The surface considered here poses a mixed chemical problem. Positively charged side chains stand on a helix beside greasy ones, while neighboring strands and loops add aromatic rings and exposed backbone. A binder has to satisfy the charged and polar groups without giving up close hydrophobic packing. The target is a DUF3876 domain-containing protein from Gallionella sp., and the binder is a nanobody, a single antibody domain that makes contact largely through three loops: CDR1, CDR2 and CDR3. Structures and outcomes alike were computed, not measured, so whether any of these designs really binds is unknown. Residues are counted straight along each chain as shown, not by an antibody numbering scheme.

Target sequence: MVLMSFSSSANAETPMVNKHLVRLLGKWESPQGAVIFNANRTCVYKGKKYICAIADGAIQIKKRKVVIVFPYRFQNGQLIISDRNISTAYTRVSYPH
Starting binder sequence: QVQLVQSGGGLVQAGGSLRLSCAASVRTFIVYLMGWYRQAPGKQRELVADIDRGGSTNYADSGKGRFTISRDNAKNTVYLQMNRLKPEDTAVYYCHALAVSTRVRSAWGQGTQVTVSS

The two are predicted to dock like this:
Amino acid sequence: MVLMSFSSSANAETPMVNKHLVRLLGKWESPQGAVIFNANRTCVYKGKKYICAIADGAIQIKKRKVVIVFPYRFQNGQLIISDRNISTAYTRVSYPH
Amino acid sequence: QVQLVQSGGGLVQAGGSLRLSCAASVRTFIVYLMGWYRQAPGKQRELVADIDRGGSTNYADSGKGRFTISRDNAKNTVYLQMNRLKPEDTAVYYCHALAVSTRVRSAWGQGTQVTVSS
């Protein structure tokens, strides 16, 4: 039972509280690859599936025993994700059903 | 179950304005991320603008400075005001609603044609 608890277990906080995840949901593409954000708080980044948490301006990927933080923002309808000093612009290509 | 009914649209000359409306049949409209998308023939559907429960907006570059998204939570309605329209804005415009709870709730409106003549 490894907890990266962003909210305690109450359902009332989960549906409405993570407003940042809502804007990220779905599949996004760039020439460098795709990123996918799922409602169950998993994501696919660089071809691998992770547990992901979304905070204001930050995508947090749980990788083994560490959490790696990727800044993000929206610009001109695109999702900009920064990995160290490299920013990649993604265009949404699909939405959740 | 979310149902979205769009109104507005039509034919307008370049430089003109249109306002699109989208009424949602939901119990808790305020929790939805509401958005406008458009799709031109042969192109993929693209974001135009969205607006979250707190009124925070996100605009695509193509309509930035000319288009304004707003919401009226008392009327369960989202609007897109489109000013200084260009022929490149010709597309079918779709309203979208998205909320995440124990499950994802999502719906699209029926679409409305916007045609901008030169």

In the starting pose, the target's Arg23 was the busiest residue. Asp50 and Asp52 of the binder's CDR2 each formed a salt bridge with it, and Ser56, also in CDR2, hydrogen-bonded to it. Around this charged center, the binder's Leu33 (CDR1), Leu98 and Val100 (both CDR3) covered the target's Val22, with the two CDR3 residues also reaching Leu25. Toward another edge, the binder's Tyr59 paired backbone to backbone with the target's Gly77, and its framework residues Tyr37 and Trp108 packed against Tyr95. This design was the first baseline, to be replaced whenever a mutant was predicted to do better.

The first mutant carried R53Y, S56N and S101G. In the baseline, Arg53 in CDR2 only grazed the target's Met16, Ser56 hydrogen-bonded to Arg23 through both its backbone and its side chain, and Ser101 in CDR3 rested against Pro15. Given these three mutations, the mutant was expected to fall short of the baseline in binding the target, and the baseline stayed. The model gave no trustworthy placement for the new residues. One plausible cost was the contact at Pro15, since glycine has no side chain to offer, but the three mutations were not separated.

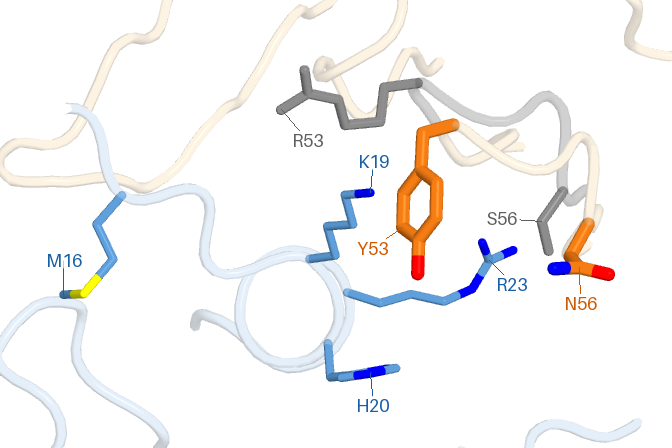
Close-up of S56N and R53Y, with the old side chains in gray, the new ones in orange and the target's Met16, Lys19, His20 and Arg23 in blue. Throughout, dashed lines are the polar contacts of just the one model drawn; the text goes by what most predictions agree on, which may be fewer bonds.

The next mutant combined D52N and S106N. Asp52 packed against the target's Arg23 and formed a salt bridge with it, while the side chain of Ser106, in CDR3, hydrogen-bonded to the backbone of His97. Quick pass on D52N with S106N: the pair seemed to hurt predicted binding, and the baseline was kept. The new contacts could not be read reliably. Asparagine is neutral, so losing the charge opposite Arg23 probably contributed; the share due to S106N is unknown.

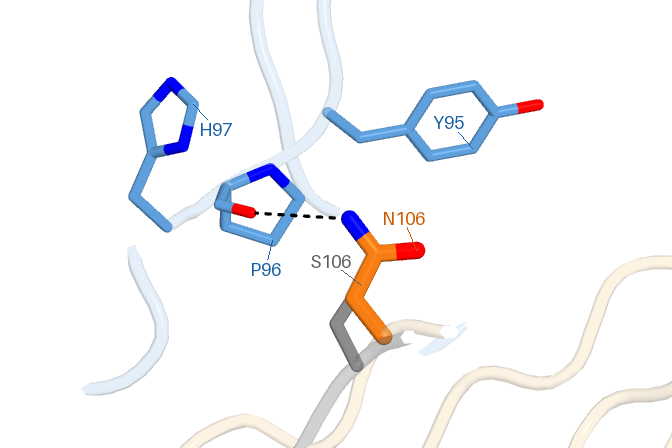
Close-up of S106N near the target's Tyr95, Pro96 and His97.

R53E and S106H came next. Arg53 still had only its glancing contact with the target's Met16, and Ser106 its hydrogen bond to the backbone of His97. Judged against the baseline, R53E with S106H conferred diminished predicted binding to the target, and neither was carried forward. Again the model settled on no dependable pose. Histidine is much bulkier than serine and may have fitted poorly at position 106, though the effect of R53E cannot be told apart.

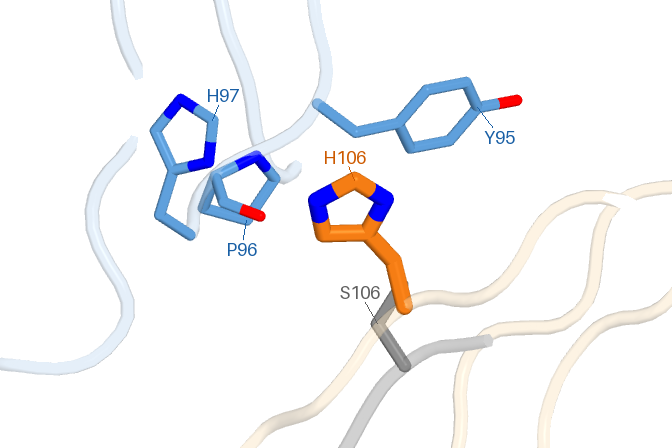
Close-up of S106H near the target's Tyr95, Pro96 and His97.

Another mutant joined Y32Q, in CDR1, to S56N. Tyr32 had no lasting contact with the target, while Ser56 held Arg23 through backbone and side chain. Put simply, the two mutations together made this binder stick to the target more tightly, by prediction, and the mutant became the new baseline. Gln32 now packed against the target's Val22, and Asn56 kept only the backbone hydrogen bond to Arg23. Elsewhere, the binder's Tyr37 gained a hydrogen bond to Tyr95, Leu47 reached Gly77 and Val104 reached Leu25, while Asn58 lost Phe74, Asp61 lost its backbone pairing with Asn76 and Val100 lost Val22. The new contact at Val22 may have helped, but neither mutation was tested alone.

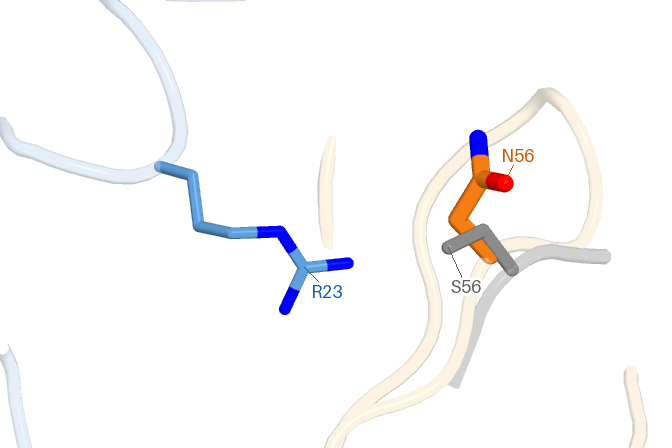
Close-up of S56N beside the target's Arg23.

On this new baseline, a mutant took L33Y, D50I and S106T. Leu33 in CDR1 packed against the target's Arg23, Asp50 formed a salt bridge with the same residue, and Ser106 now lay against Tyr95. Were the binder to take on these three mutations, the predicted result would be a large loss of binding, so the baseline stood. No reliable pose emerged. Isoleucine carries no charge, so Arg23 probably lost a valuable partner, although the other two mutations may have added to the damage.

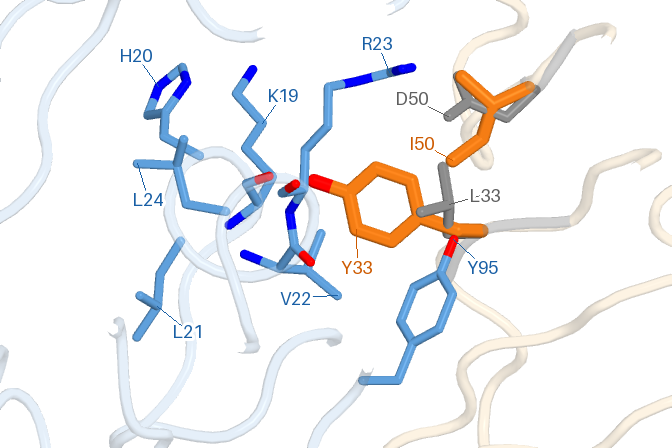
Close-up of L33Y and D50I, with the mutant laid onto the earlier pose, near the target's Lys19, His20, Leu21, Val22, Arg23, Leu24 and Tyr95.

D52P was then paired with S101D. Asp52 held its salt bridge with the target's Arg23; Ser101 no longer had any steady contact. For predicted binding to the target, the pair was harmful, and the baseline did not change. Pro52 still packed against Arg23, and Asp101 merely brushed Thr14. The binder's Gly54 gained a backbone hydrogen bond to Lys19 and Val100 touched Val17, but Leu33 let go of Arg23. These gains apparently did not repay the lost salt bridge, which uncharged proline cannot make.

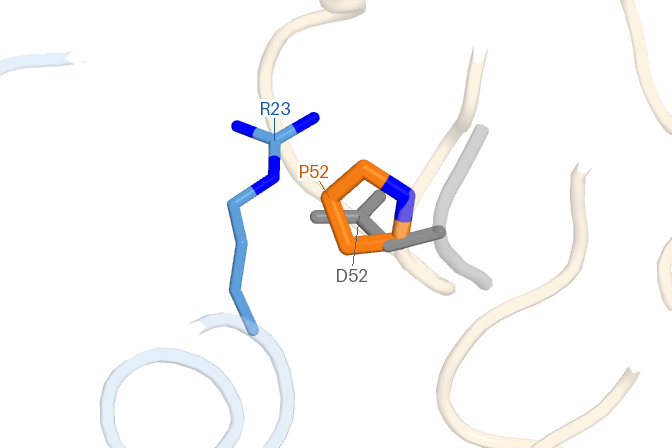
Close-up of D52P beside the target's Arg23.

The following mutant held Y59F and S106N. Tyr59, in CDR2, paired with the target's Gly77 backbone to backbone, and Ser106 packed against Tyr95. Given Y59F and S106N, the mutant was expected to fall short of the baseline in binding the target, and it was dropped. The whole binder shifted. Phe59 lost its steady contact, while Asn106 hydrogen-bonded to Arg92. His96 and Trp108 of the binder also moved onto Arg92, with Trp108 touching Ser94 as well, but Tyr37 lost Tyr95 and Lys64 lost Asn76. The new contacts seem not to have compensated for the old ones, and which mutation caused the shift is unclear.

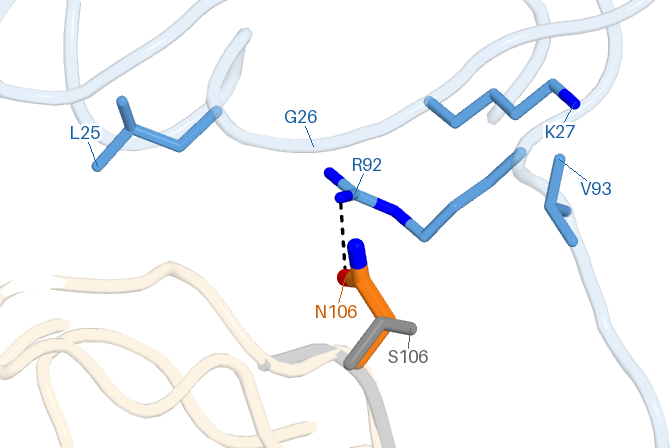
Close-up of S106N, with the old binder laid onto the new pose, near the target's Leu25, Gly26, Lys27, Arg92 and Val93.

G54D in CDR2 and T102D in CDR3 were tried together. Neither Gly54 nor Thr102 had a steady contact with the target in the baseline. Quick pass on G54D with T102D: the pair seemed to help predicted binding, and both mutations entered the new baseline. Asp54 formed a salt bridge with the target's Lys19, Asp102 touched nothing steadily, and the binder's Asn58 regained its packing on Phe74. The likeliest reason is the new pairing of opposite charges at Lys19, though T102D was not tested apart from it.

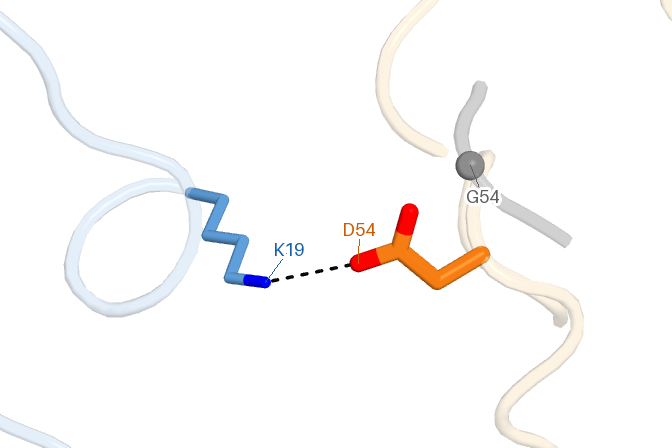
Close-up of G54D beside the target's Lys19.

Two CDR3 arginines changed in the next mutant, through R103G and R105L. Neither had a steady contact with the target. Judged against the baseline, R103G with R105L conferred diminished predicted binding to the target, so both arginines stayed. Gly103 and Leu105 made no steady contacts either, and the contacts do not explain the loss.

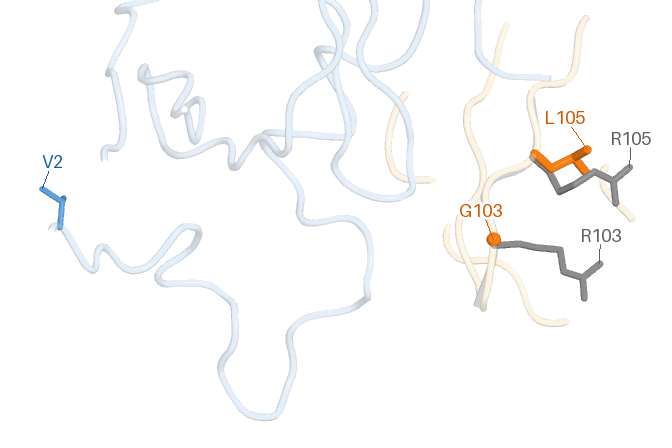
Close-up of R103G and R105L, with the target's Val2 drawn.

A further mutant carried Q32L, D50W and D102M. Gln32 packed on the target's Val22, Asp50 held its salt bridge with Arg23, and Asp102 had no steady contact. Put simply, these mutations together made this binder stick to the target far less tightly, by prediction, and the baseline remained. The pose was too uncertain to read. Tryptophan is both uncharged and much larger than aspartate, so D50W probably did harm, though its partners cannot be cleared.

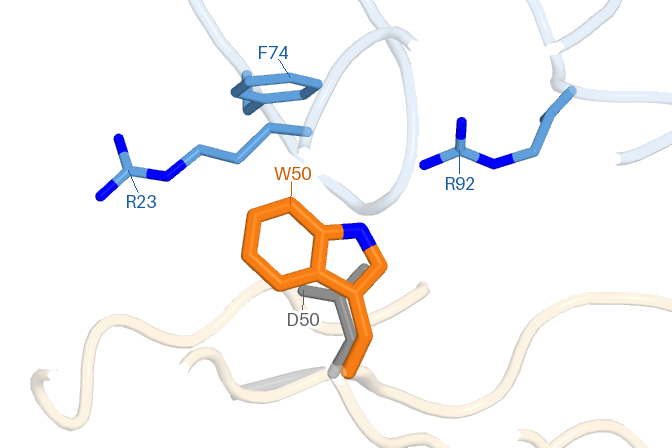
Close-up of D50W near the target's Arg23, Phe74 and Arg92.

S101G and R105L were then combined, at two CDR3 positions without steady contact with the target. Were the binder to take on both, the predicted result would be essentially no change in binding, and neither was adopted. The new residues stayed clear of the target too, which fits the flat outcome. Since R105L was also in the poorer mutant with R103G, that earlier loss seems unlikely to come from R105L alone.

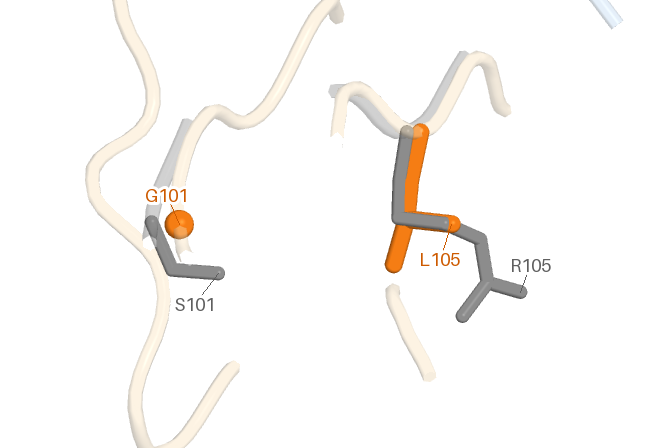
Close-up of S101G and R105L, with no target residue near enough to be drawn.

R53Y and S101G followed, again at positions where the baseline had no steady contact with the target. For predicted binding to the target, the pair was roughly inconsequential, and the baseline was left as it was. Neither Tyr53 nor Gly101 found a steady partner, consistent with the small effect.

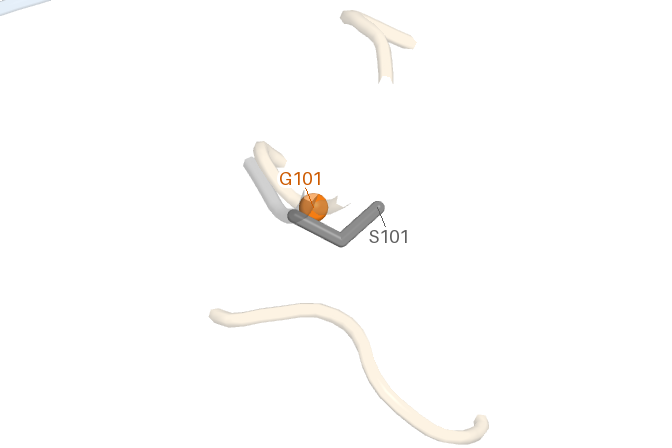
Close-up of S101G, with no target residue near enough to be drawn.

I30S, in CDR1, was joined by S101G and R103G in CDR3. None of the three original residues had a steady contact with the target. Given these mutations, the mutant was expected to surpass the baseline in binding the target, and it became the new baseline. The replacements themselves still touched nothing steadily, but the binder's Val100 now packed on Val17. That extra hydrophobic contact may account for part of the gain; which mutation brought it about is unresolved.

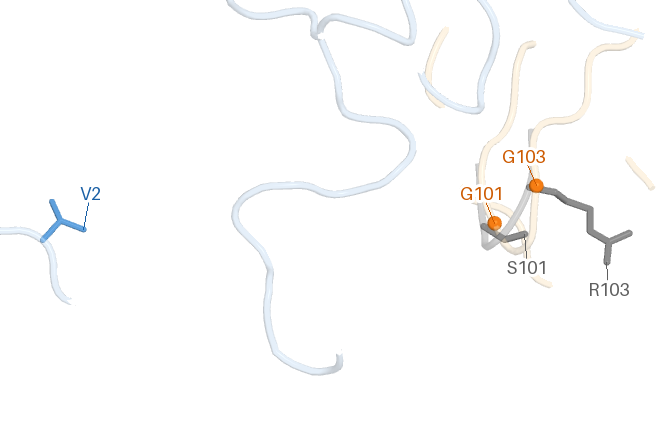
Close-up of R103G and S101G, with the target's Val2 drawn.

Next came L98W and S106V. Leu98, in CDR3, packed against the target's Leu25, Tyr95 and Pro96, while Ser106 just skimmed Tyr95 and Pro96. Quick pass on L98W with S106V: the pair seemed to hurt predicted binding badly, and the baseline was retained. No dependable pose was available. Tryptophan is much larger than leucine and may have been too big for this spot, but S106V was never separated from it.

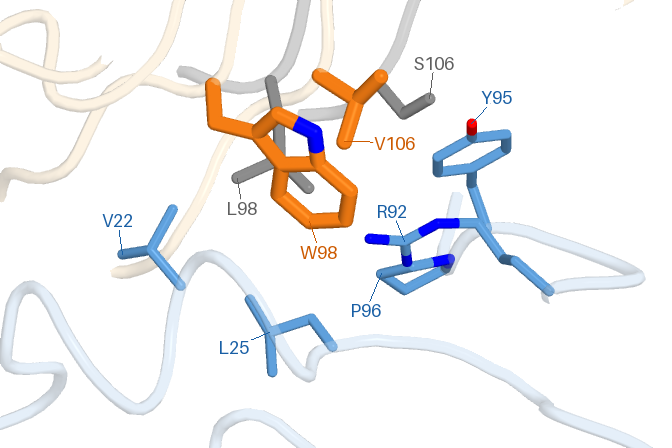
Close-up of L98W and S106V near the target's Val22, Leu25, Arg92, Tyr95 and Pro96.

The next mutant paired two CDR2 mutations, D52E and Y59K. Asp52 packed on the target's Arg23 and formed a salt bridge with it; Tyr59 paired backbone to backbone with Gly77. Judged against the baseline, D52E with Y59K conferred improved predicted binding to the target, and the mutant became the new baseline. Glu52 and Lys59 preserved those contacts. Nearby, the side chain of Asn56 now hydrogen-bonded to Arg23, Asn58 packed on Arg23, and the side chain of Ser106 hydrogen-bonded to the backbone of Pro96. Glutamate keeps the negative charge that suits Arg23, but the separate contributions are unknown.

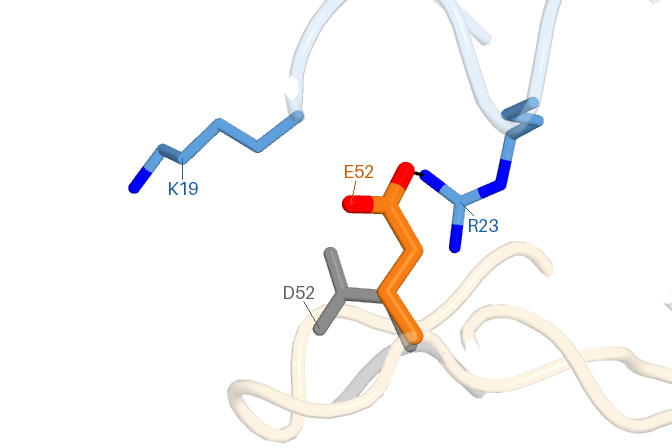
Close-up of D52E near the target's Lys19 and Arg23.

L33M and D50E were tried on that baseline. Leu33 skimmed the target's Val22, Arg23 and Tyr95, and Asp50 kept its salt bridge with Arg23. Put simply, the two mutations together made this binder stick to the target much less tightly, by prediction, and the baseline held. The new pose could not be trusted. Glutamate has aspartate's charge but a longer side chain, so size may matter at position 50 as well as charge, unless L33M was to blame.

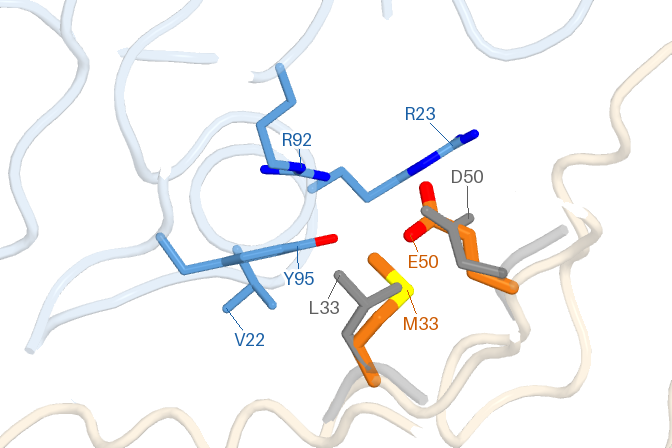
Close-up of L33M and D50E near the target's Val22, Arg23, Arg92 and Tyr95.

The overall best was therefore the mutant that added D52E and Y59K to the earlier gains. It was predicted to bind far better than the starting design, with a confident computed interface.

Final binder sequence: QVQLVQSGGGLVQAGGSLRLSCAASVRTFSVQLMGWYRQAPGKQRELVADIERDGNTNKADSGKGRFTISRDNAKNTVYLQMNRLKPEDTAVYYCHALAVGDGVRSAWGQGTQVTVSS

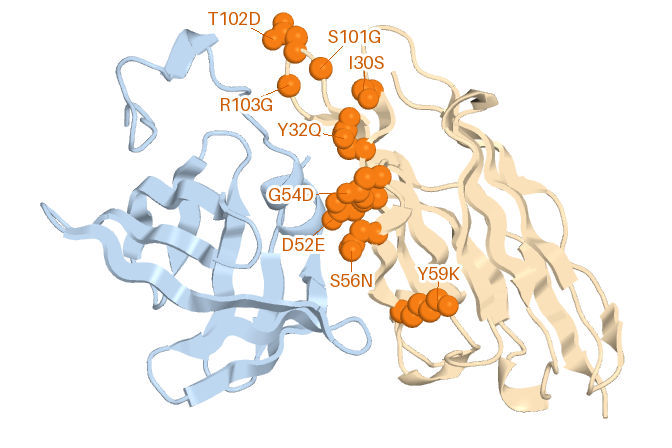
The whole final complex, with the target in pale blue, the binder in pale orange and the side chains that differ from the start as orange spheres.

What the predictions favor is a negatively charged CDR2 facing the target's Arg23 and Lys19. Asp50 looks the least replaceable: isoleucine, tryptophan and glutamate each came with a large predicted loss, though always alongside other mutations. Position 52 favors an acid, with glutamate in a better mutant and asparagine and proline in poorer ones. Asp54 suits Lys19, and Asn56 can hold Arg23 through both backbone and side chain.

Around that center, the predictions favor modest hydrophobic residues in CDR3: Leu98 against Leu25 and Pro96, Val100 against Val17, and Val104 against Leu25. Gln32 fits beside Val22, and the framework's Tyr37 and Trp108 cover Tyr95. Position 59 works through its backbone at Gly77 and accepted lysine. Ser106 is best left small and polar, since asparagine, histidine, threonine and valine all appeared in poorer mutants, never alone.

The things to avoid are removing the acids opposite Arg23, forcing bulk into positions 50 or 98, and casually changing Leu33, whose replacements came only with changes at Asp50. Positions 101, 103 and 105 made no steady contact in the final design, and R103G appeared in both a better and a poorer mutant, so mutations there are best judged in combination.